# Minibinder design against an alpha/beta hydrolase fold-3 domain-containing protein from Pentapetalae

Target sequence: MDPNGEKWLKEFGDFSRFYVAGRGNGANIAYNTRVMAMDVDLSPLSISGIVLNQPMFSGNRRTKSELKYACDELCPLPVWDLFWELALPKGANKDHKYCNPMKDPTIINKISKLGRCLVIGFSMDPMIDRQQEFVTMLINGGAKVEAHFDVGFHGIDLIDTKRASYIVYLLKNFVS

Starting binder: MSLSDVLAKYLKIFKKDYSDDNRYYLIIERDDDGSVVIKVPSDDDSDDDPDLRTYKFDDDGNLIEES

This is the structural model for those sequences.
Amino acid sequence: MDPNGEKWLKEFGDFSRFYVAGRGNGANIAYNTRVMAMDVDLSPLSISGIVLNQPMFSGNRRTKSELKYACDELCPLPVWDLFWELALPKGANKDHKYCNPMKDPTIINKISKLGRCLVIGFSMDPMIDRQQEFVTMLINGGAKVEAHFDVGFHGIDLIDTKRASYIVYLLKNFVS
Amino acid sequence: MSLSDVLAKYLKIFKKDYSDDNRYYLIIERDDDGSVVIKVPSDDDSDDDPDLRTYKFDDDGNLIEES
């Protein structure tokens, strides 16, 4: 850590209360960053939890929600397939752990180290089934997860002020 | 019924009749005592601020509290 950055963080106060958060693809990145951080000494910084708003997880096998919403105008499935082809390491497919956490062979060892997880999802998101599989895996593994599923489409919180306000409320309660 | 069966049940109940007037909401969390808490709308009375029914389960999927 940059010594000048460390001084600022110490003056700001609470190194044990950091959260990693993201939406959509950023939520995928937030999750994988949290997992990578398990192998790195970040002292005095400690990650208390993660916030995954509509996380982008996929896999080789299509889910029912992916098939049902394949032509979603904000989140078209073929565009995401191209994204994964370009983003994953050479030779990897969509069951790679960066894309599909449920296919990580070491996931059992990681669940207990995640800390607290807030997951937010919407019913008409093509990825809702993947998000629910992820939450089920975390619950079965004993993780401290809090999941909120509501009616809506992927990105509804960008245009619906009630959903946006509710997500802010969830964030404030989760980090407090 | 196992904890996995309980989770599958409530995830399937999560409705697809998605109008602004018929908002279905599902909360799943692991509580501090290690139990699994599921919260769903109790009635059809209010889309904006629904009363939630709370169900608490142990790791074996047994219902241990309802409110």

All structures and binding effects here are computed, and only experiments could confirm them.

## Trial 1: D20E/V36Q

The binder edits D20E/V36Q gave a large predicted loss. D20, in the helix, had no lasting target contact, while V36, in the second strand, lay against target I139. The variant could not be placed reliably. Polar glutamine may suit that hydrophobic spot poorly, but its effect was not tested alone.

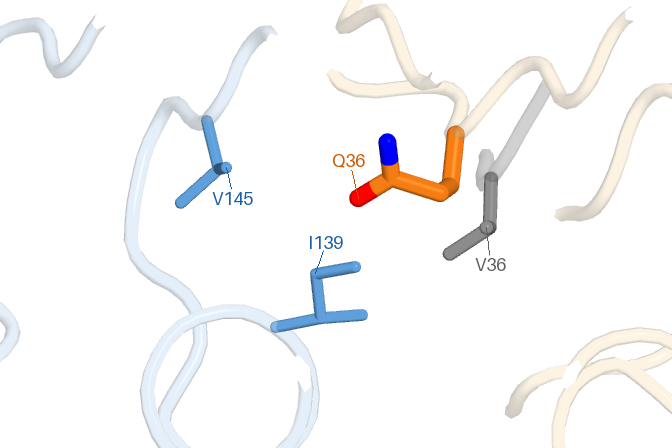
V36Q near target I139 and V145, with the old side chain gray, the new one orange and target residues blue. Dashes in these pictures mark polar contacts in a single prediction; some don't hold up in repeat predictions, and the text doesn't count them.

## Trial 2: R23S/Y24K

R23S/Y24K left predicted binding about the same, and the reference was retained. In this binder loop, serine gave up R23's salt bridge to target D150 but also removed a positive charge near target R163. K24 rested against target V151, which Y24 had only grazed. Binder D48 also lost its salt bridge to target K162, so neither bridge appeared essential.

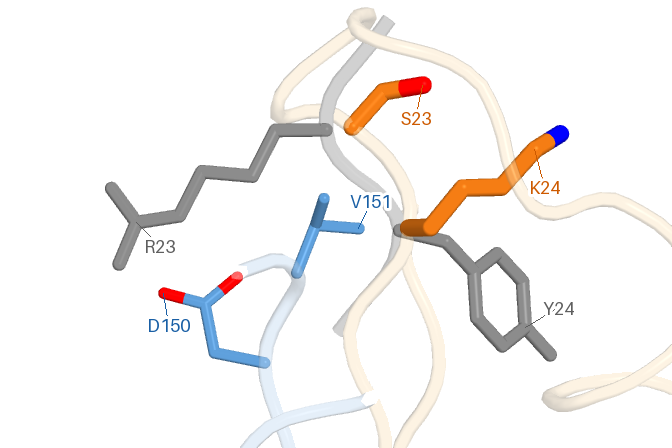
R23S/Y24K beside target D150 and V151.

## Trial 3: Y18I/L26W

Y18I/L26W was computed to be strongly unfavorable, with no dependable binding pose. Binder Y18 had reached from the helix to target S123 and V151. L26, in the first strand, had met target F149 through both side-chain packing and a backbone hydrogen bond. Tryptophan may have been too bulky for that pairing.

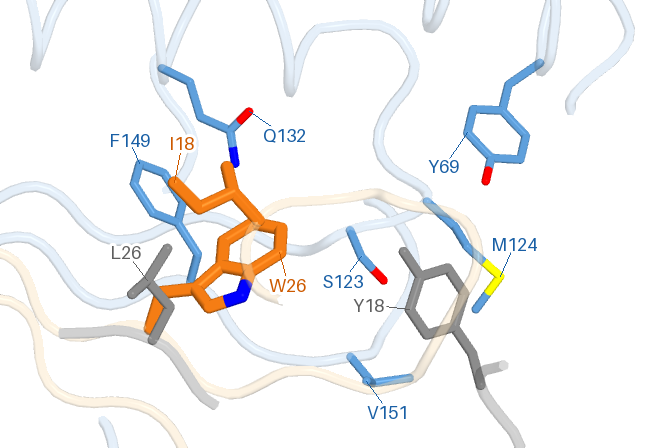
Y18I/L26W among target residues including S123, F149 and V151.

## Trial 4: L26W/I28M

A large predicted loss also followed L26W/I28M, again without a reliable pose. Binder I28 had packed against target I139 and paired its backbone with target A147, so both edits fell on the strand gripping the target. Two losses sharing L26W cast suspicion on tryptophan, though flexible methionine may also have supported the strand less well than isoleucine.

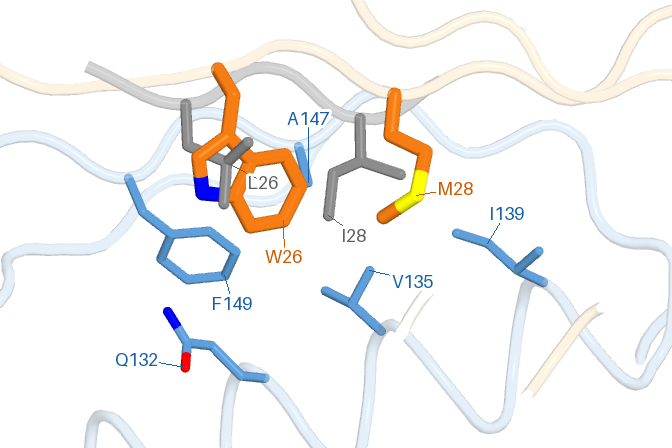
L26W/I28M facing target I139, A147 and F149.

## Trial 5: L11Y

L11Y produced a predicted gain and became the reference. Leucine in the binder helix had simply leaned on target Q132. Tyrosine kept that contact and added hydrogen bonds to the Q132 backbone and target T136, plausibly because its hydroxyl could reach polar groups on that helix. Binder L3 and F14 gained contacts with target I139 and I128, respectively, while the D48 salt bridge disappeared.

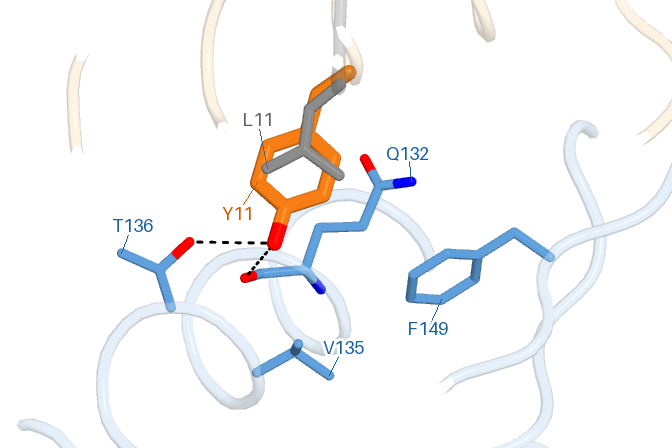
L11Y with target Q132, V135, T136 and F149.

## Trial 6: E29R/D31Q

E29R/D31Q was computed to be roughly neutral and was not kept. On the binder's first strand, arginine replaced a like-charge pairing with a salt bridge to target E146, while position 31 made no lasting contact either way. Binder V36 lost touch with target I139. The improved charge match may have counted for little because water competes for surface charges.

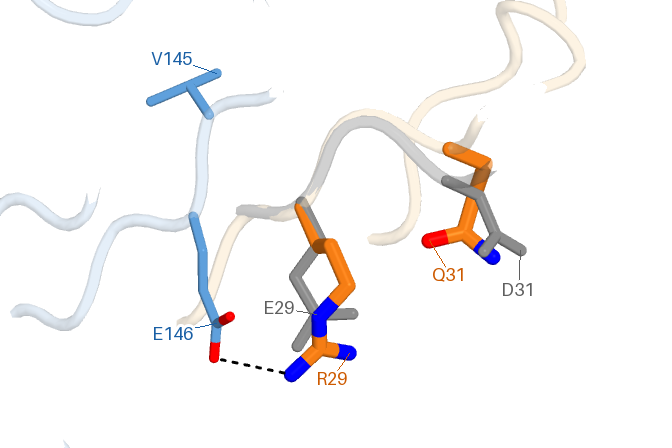
E29R/D31Q near target V145 and E146.

## Trial 7: Y25K/D32W

Y25K/D32W was expected to hurt considerably. Binder Y25 had rested on target D150, but lysine found no stable partner despite its complementary charge. Loop position 32 engaged the target neither before nor after. Binder L7 and V36 both lost contact with target I139, suggesting a disturbance beyond the edited sites.

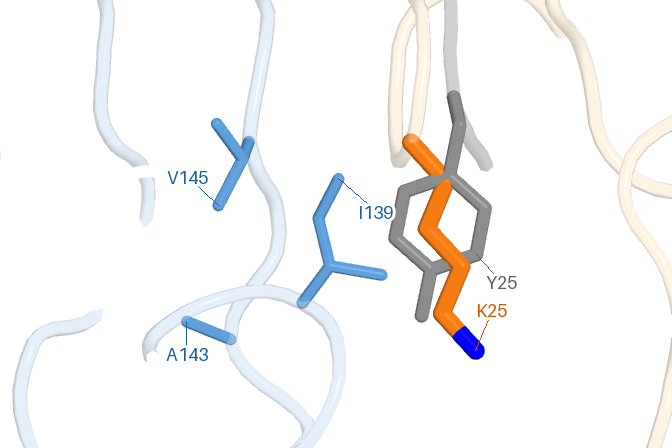
Y25K with target I139, A143 and V145, the old binder overlaid on the new pose.

## Trial 8: L7W/D17E

With L7W/D17E, the predicted loss was large and the pose uncertain. In the binder helix, L7 had fitted against target T136 and I139, whereas D17 only brushed target K68. Crowding by tryptophan seemed a likelier cause than the conservative acid swap.

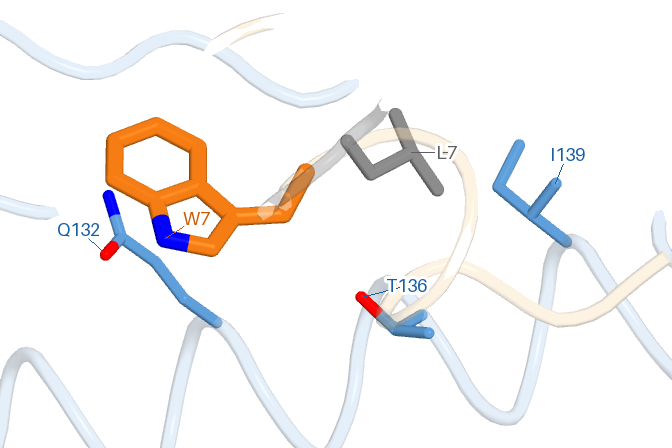
L7W near target Q132, T136 and I139, the variant overlaid on the earlier design's pose.

## Trial 9: K15Y/L26A

K15Y/L26A was computed to be highly unfavorable. From the binder helix, K15 had formed a salt bridge with target D129 and a hydrogen bond with target Q132, and tyrosine made neither. A26 kept the backbone bond to target F149 but lost the packing. Binder Y11 and I28 now touched F149, with I28 leaving target I139, apparently without making up the loss.

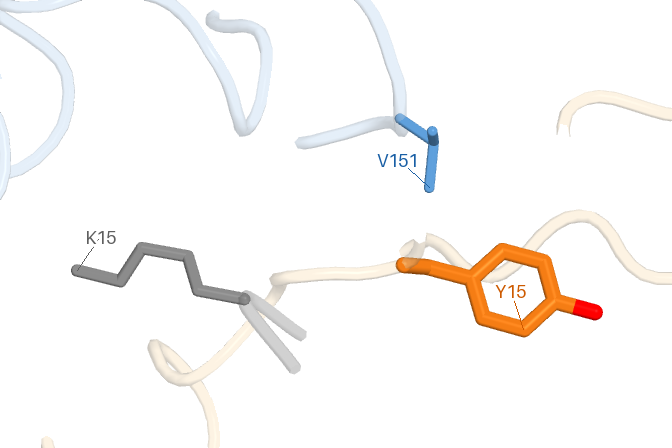
K15Y with target V151, the old binder overlaid on the new pose.

## Trial 10: Y24A/R30Q

Y24A/R30Q brought a steep predicted loss and no credible pose. Binder Y24 had only skimmed target F149, D150 and V151. R30, on the first strand, had hydrogen-bonded to the backbone of target I139, touched G142 and paired with V145. Glutamine may have failed to anchor this end, or alanine may have unsettled the binder's loop.

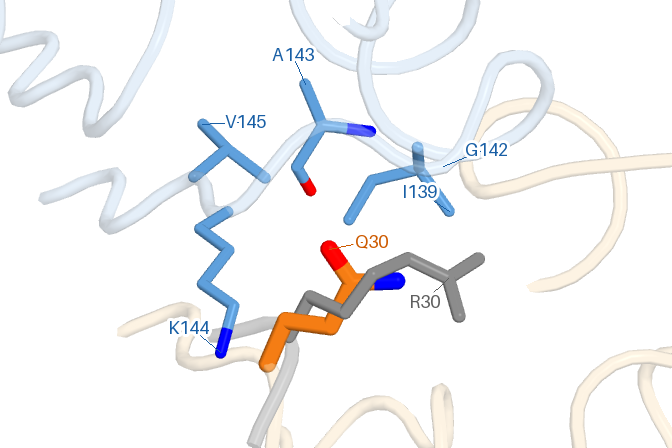
R30Q near target I139, G142 and V145, the variant overlaid on the earlier design's pose.

## Trial 11: Y11F/K15M

Predicted binding hardly moved with Y11F/K15M, so the reference stayed. F11 lost tyrosine's hydrogen bonds but packed against target Q132, V135 and F149. M15 traded lysine's polar contacts for packing on target S123 and I128, while binder F14 left I128. Nonpolar contact could apparently substitute for polar bonds along this helix face.

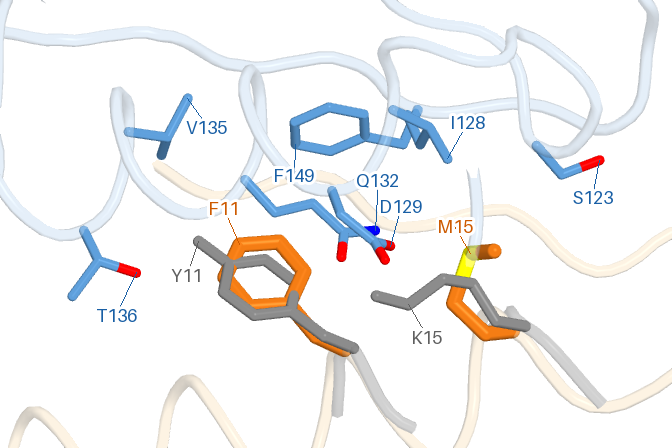
Y11F/K15M among target residues including I128, D129, Q132 and F149.

## Trial 12: L7Y/I27A

L7Y/I27A was expected to hurt badly, and its placement was unreliable. It put another aromatic ring where binder L7 met target T136 and I139, and shortened I27, the strand residue lying against target H148. Crowding, lost packing or both could have been responsible.

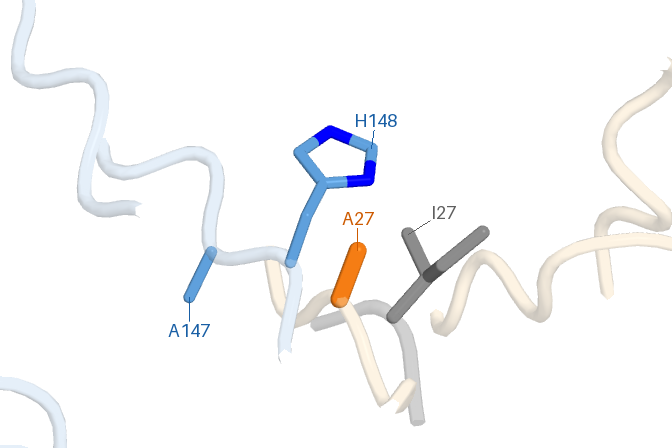
I27A beside target A147 and H148.

## Trial 13: Y25F/V36A

A large predicted loss accompanied Y25F/V36A, and the binder adopted a different pose. A36 lacked valine's contact with target I139, while position 25 moved from target D150 to I139 and V145. Shrinking V36 may have loosened the binder's support of the interface, though the two edits were not separated.

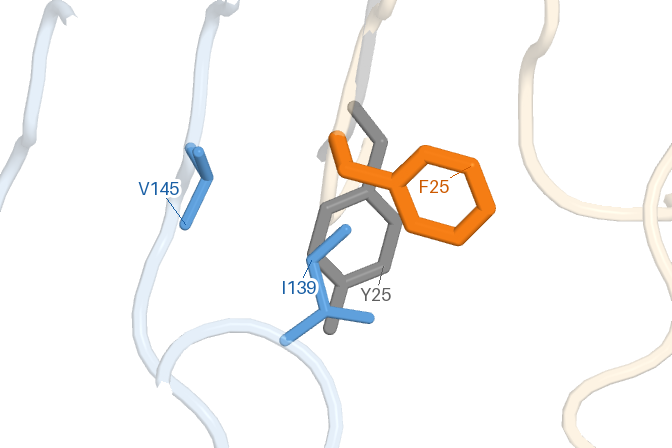
Y25F with target I139 and V145, the old binder overlaid on the new pose.

## Trial 14: N22P/R30N

N22P/R30N was computed to be favorable and was carried forward. Binder N30 kept the backbone pairing with target V145 and exchanged arginine's contacts at I139 and G142 for hydrogen bonds to the backbone of A143 and V145. Its short amide may have fitted there better than arginine or glutamine. P22 only grazed target V151 but could have stiffened the loop, so credit remained shared. The gain came despite binder L3, I28 and V36 losing contact with target I139.

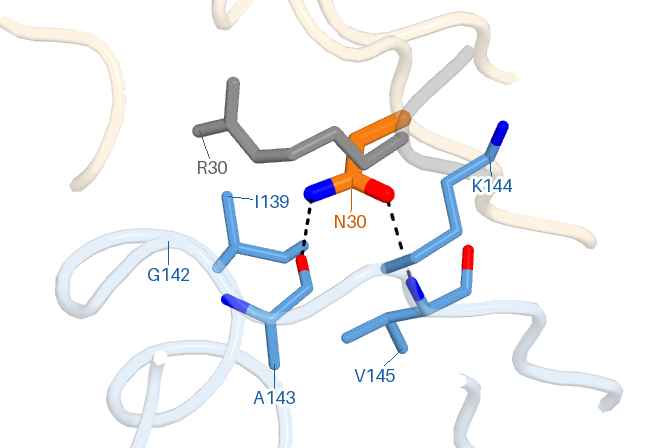
R30N near target I139, A143 and V145.

## Trial 15: Y24W/E29R

Y24W/E29R was computed to be markedly unfavorable. Binder W24 packed against target F149, but R29 only brushed target V145 and E146, without the salt bridge seen in trial 6. Binder K15 also lost its hydrogen bond to target Q132. Since E29R had been tolerated earlier, the bulky tryptophan was the likelier culprit, although the reference had changed since then.

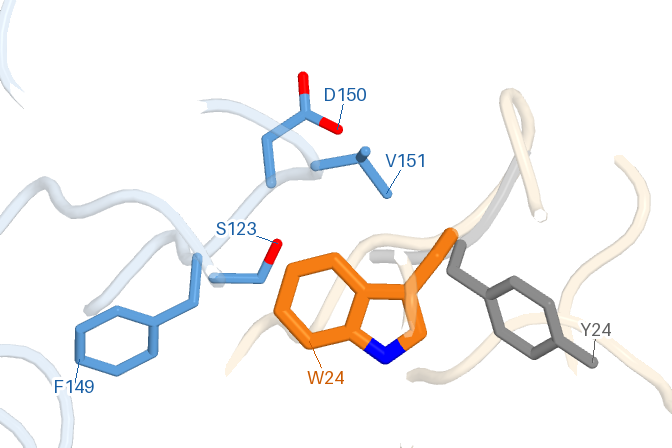
Y24W near target F149, D150 and V151.

## Trial 16: N30Y/D31Y

The predicted loss from N30Y/D31Y was large. Binder N30's bonds to target A143 and V145 vanished as the binder moved to another surface. There Y30 met target V20, A21, I29 and A30, and Y31 grazed target G26 and I29. Two large rings probably fitted poorly at the original site.

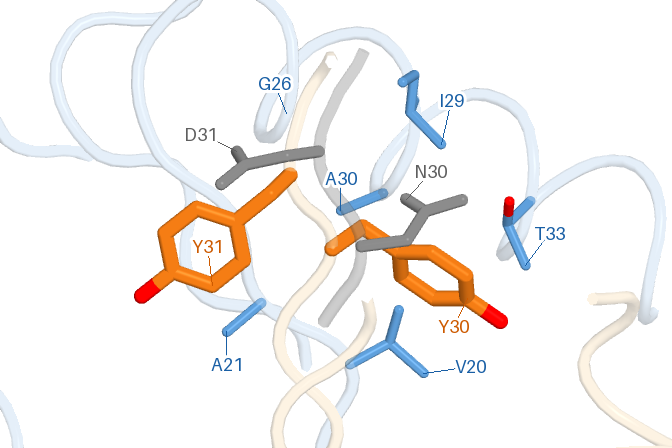
N30Y/D31Y with target residues including V20, A21 and I29, the old binder overlaid on the new pose.

## Trial 17: K15G/L26V

K15G/L26V was expected to hurt substantially. Glycine removed binder K15's contacts with target I128, D129 and Q132, and may have weakened the helix. V26 kept the backbone bond to target F149 but lost the side-chain contact. As in trial 9, binder Y11 and I28 picked up F149, and the effects of the two edits could not be disentangled.

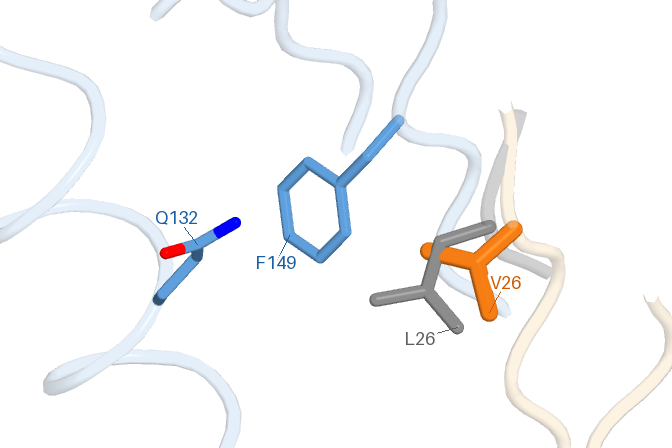
L26V near target Q132 and F149.

## Trial 18: Y18A/Y25F

Y18A/Y25F gave a predicted gain and became the reference. Binder A18 lightly touched target S123 and V151, where Y18 had by now only grazed V151. F25, like Y25, skimmed target F149 and D150. These contacts did not explain the gain, but they came with no penalty for Y25F overall, pointing toward V36A as the problem in trial 13.

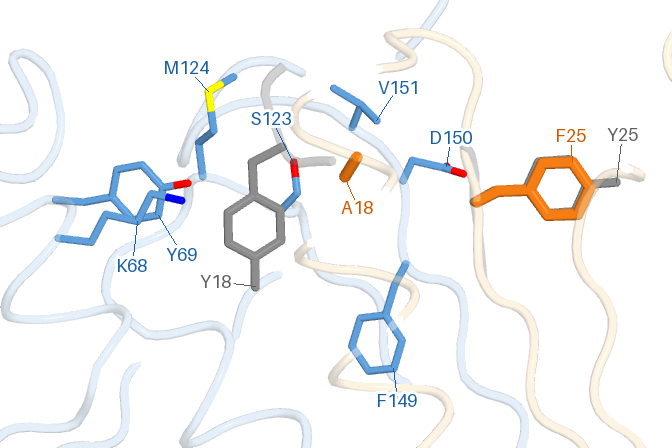
Y18A/Y25F among target residues including S123, F149, D150 and V151.

## Final design and target preferences

The best design carried L11Y/Y18A/N22P/Y25F/R30N and was predicted to bind far better than the start, with a confidently modelled interface.

Final binder: MSLSDVLAKYYKIFKKDASDDPRYFLIIENDDDGSVVIKVPSDDDSDDDPDLRTYKFDDDGNLIEES

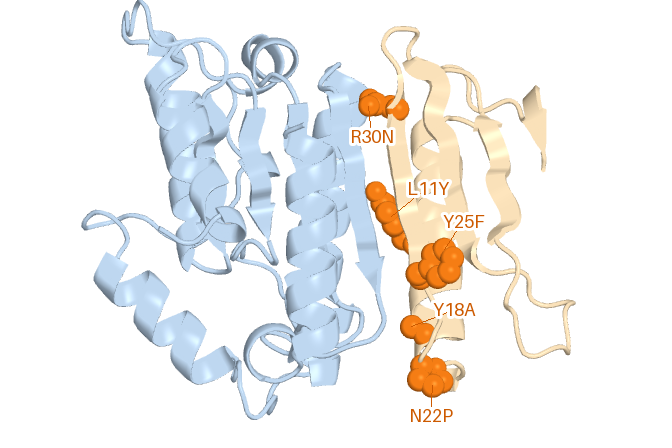
The whole final complex, with the target pale blue, the binder pale orange and side chains that differ from the start as orange spheres.

The predictions favored a binder strand paired with the target's backbone, joining binder positions 26, 28 and 30 to target F149, A147 and V145. The preferred side chains were leucine at 26 against F149, isoleucine at 27 against H148, isoleucine at 28 and a compact hydrogen-bonding asparagine at 30.

Along the binder helix, they favored S4 bonding to target N140, a medium aliphatic residue at 7 against T136 and I139, and F14 against S123, F149 and D150. Position 11 suited tyrosine, bonding to target Q132 and T136, and position 15 suited lysine, reaching D129 and Q132. Phenylalanine and methionine together served about as well at those two positions.

Designs fared poorly in the predictions with aromatics at binder position 7, larger or smaller residues at 26, or replacements for Y24 other than lysine or for V36, though all came from paired edits. Adding a salt bridge to target E146 brought no clear predicted benefit.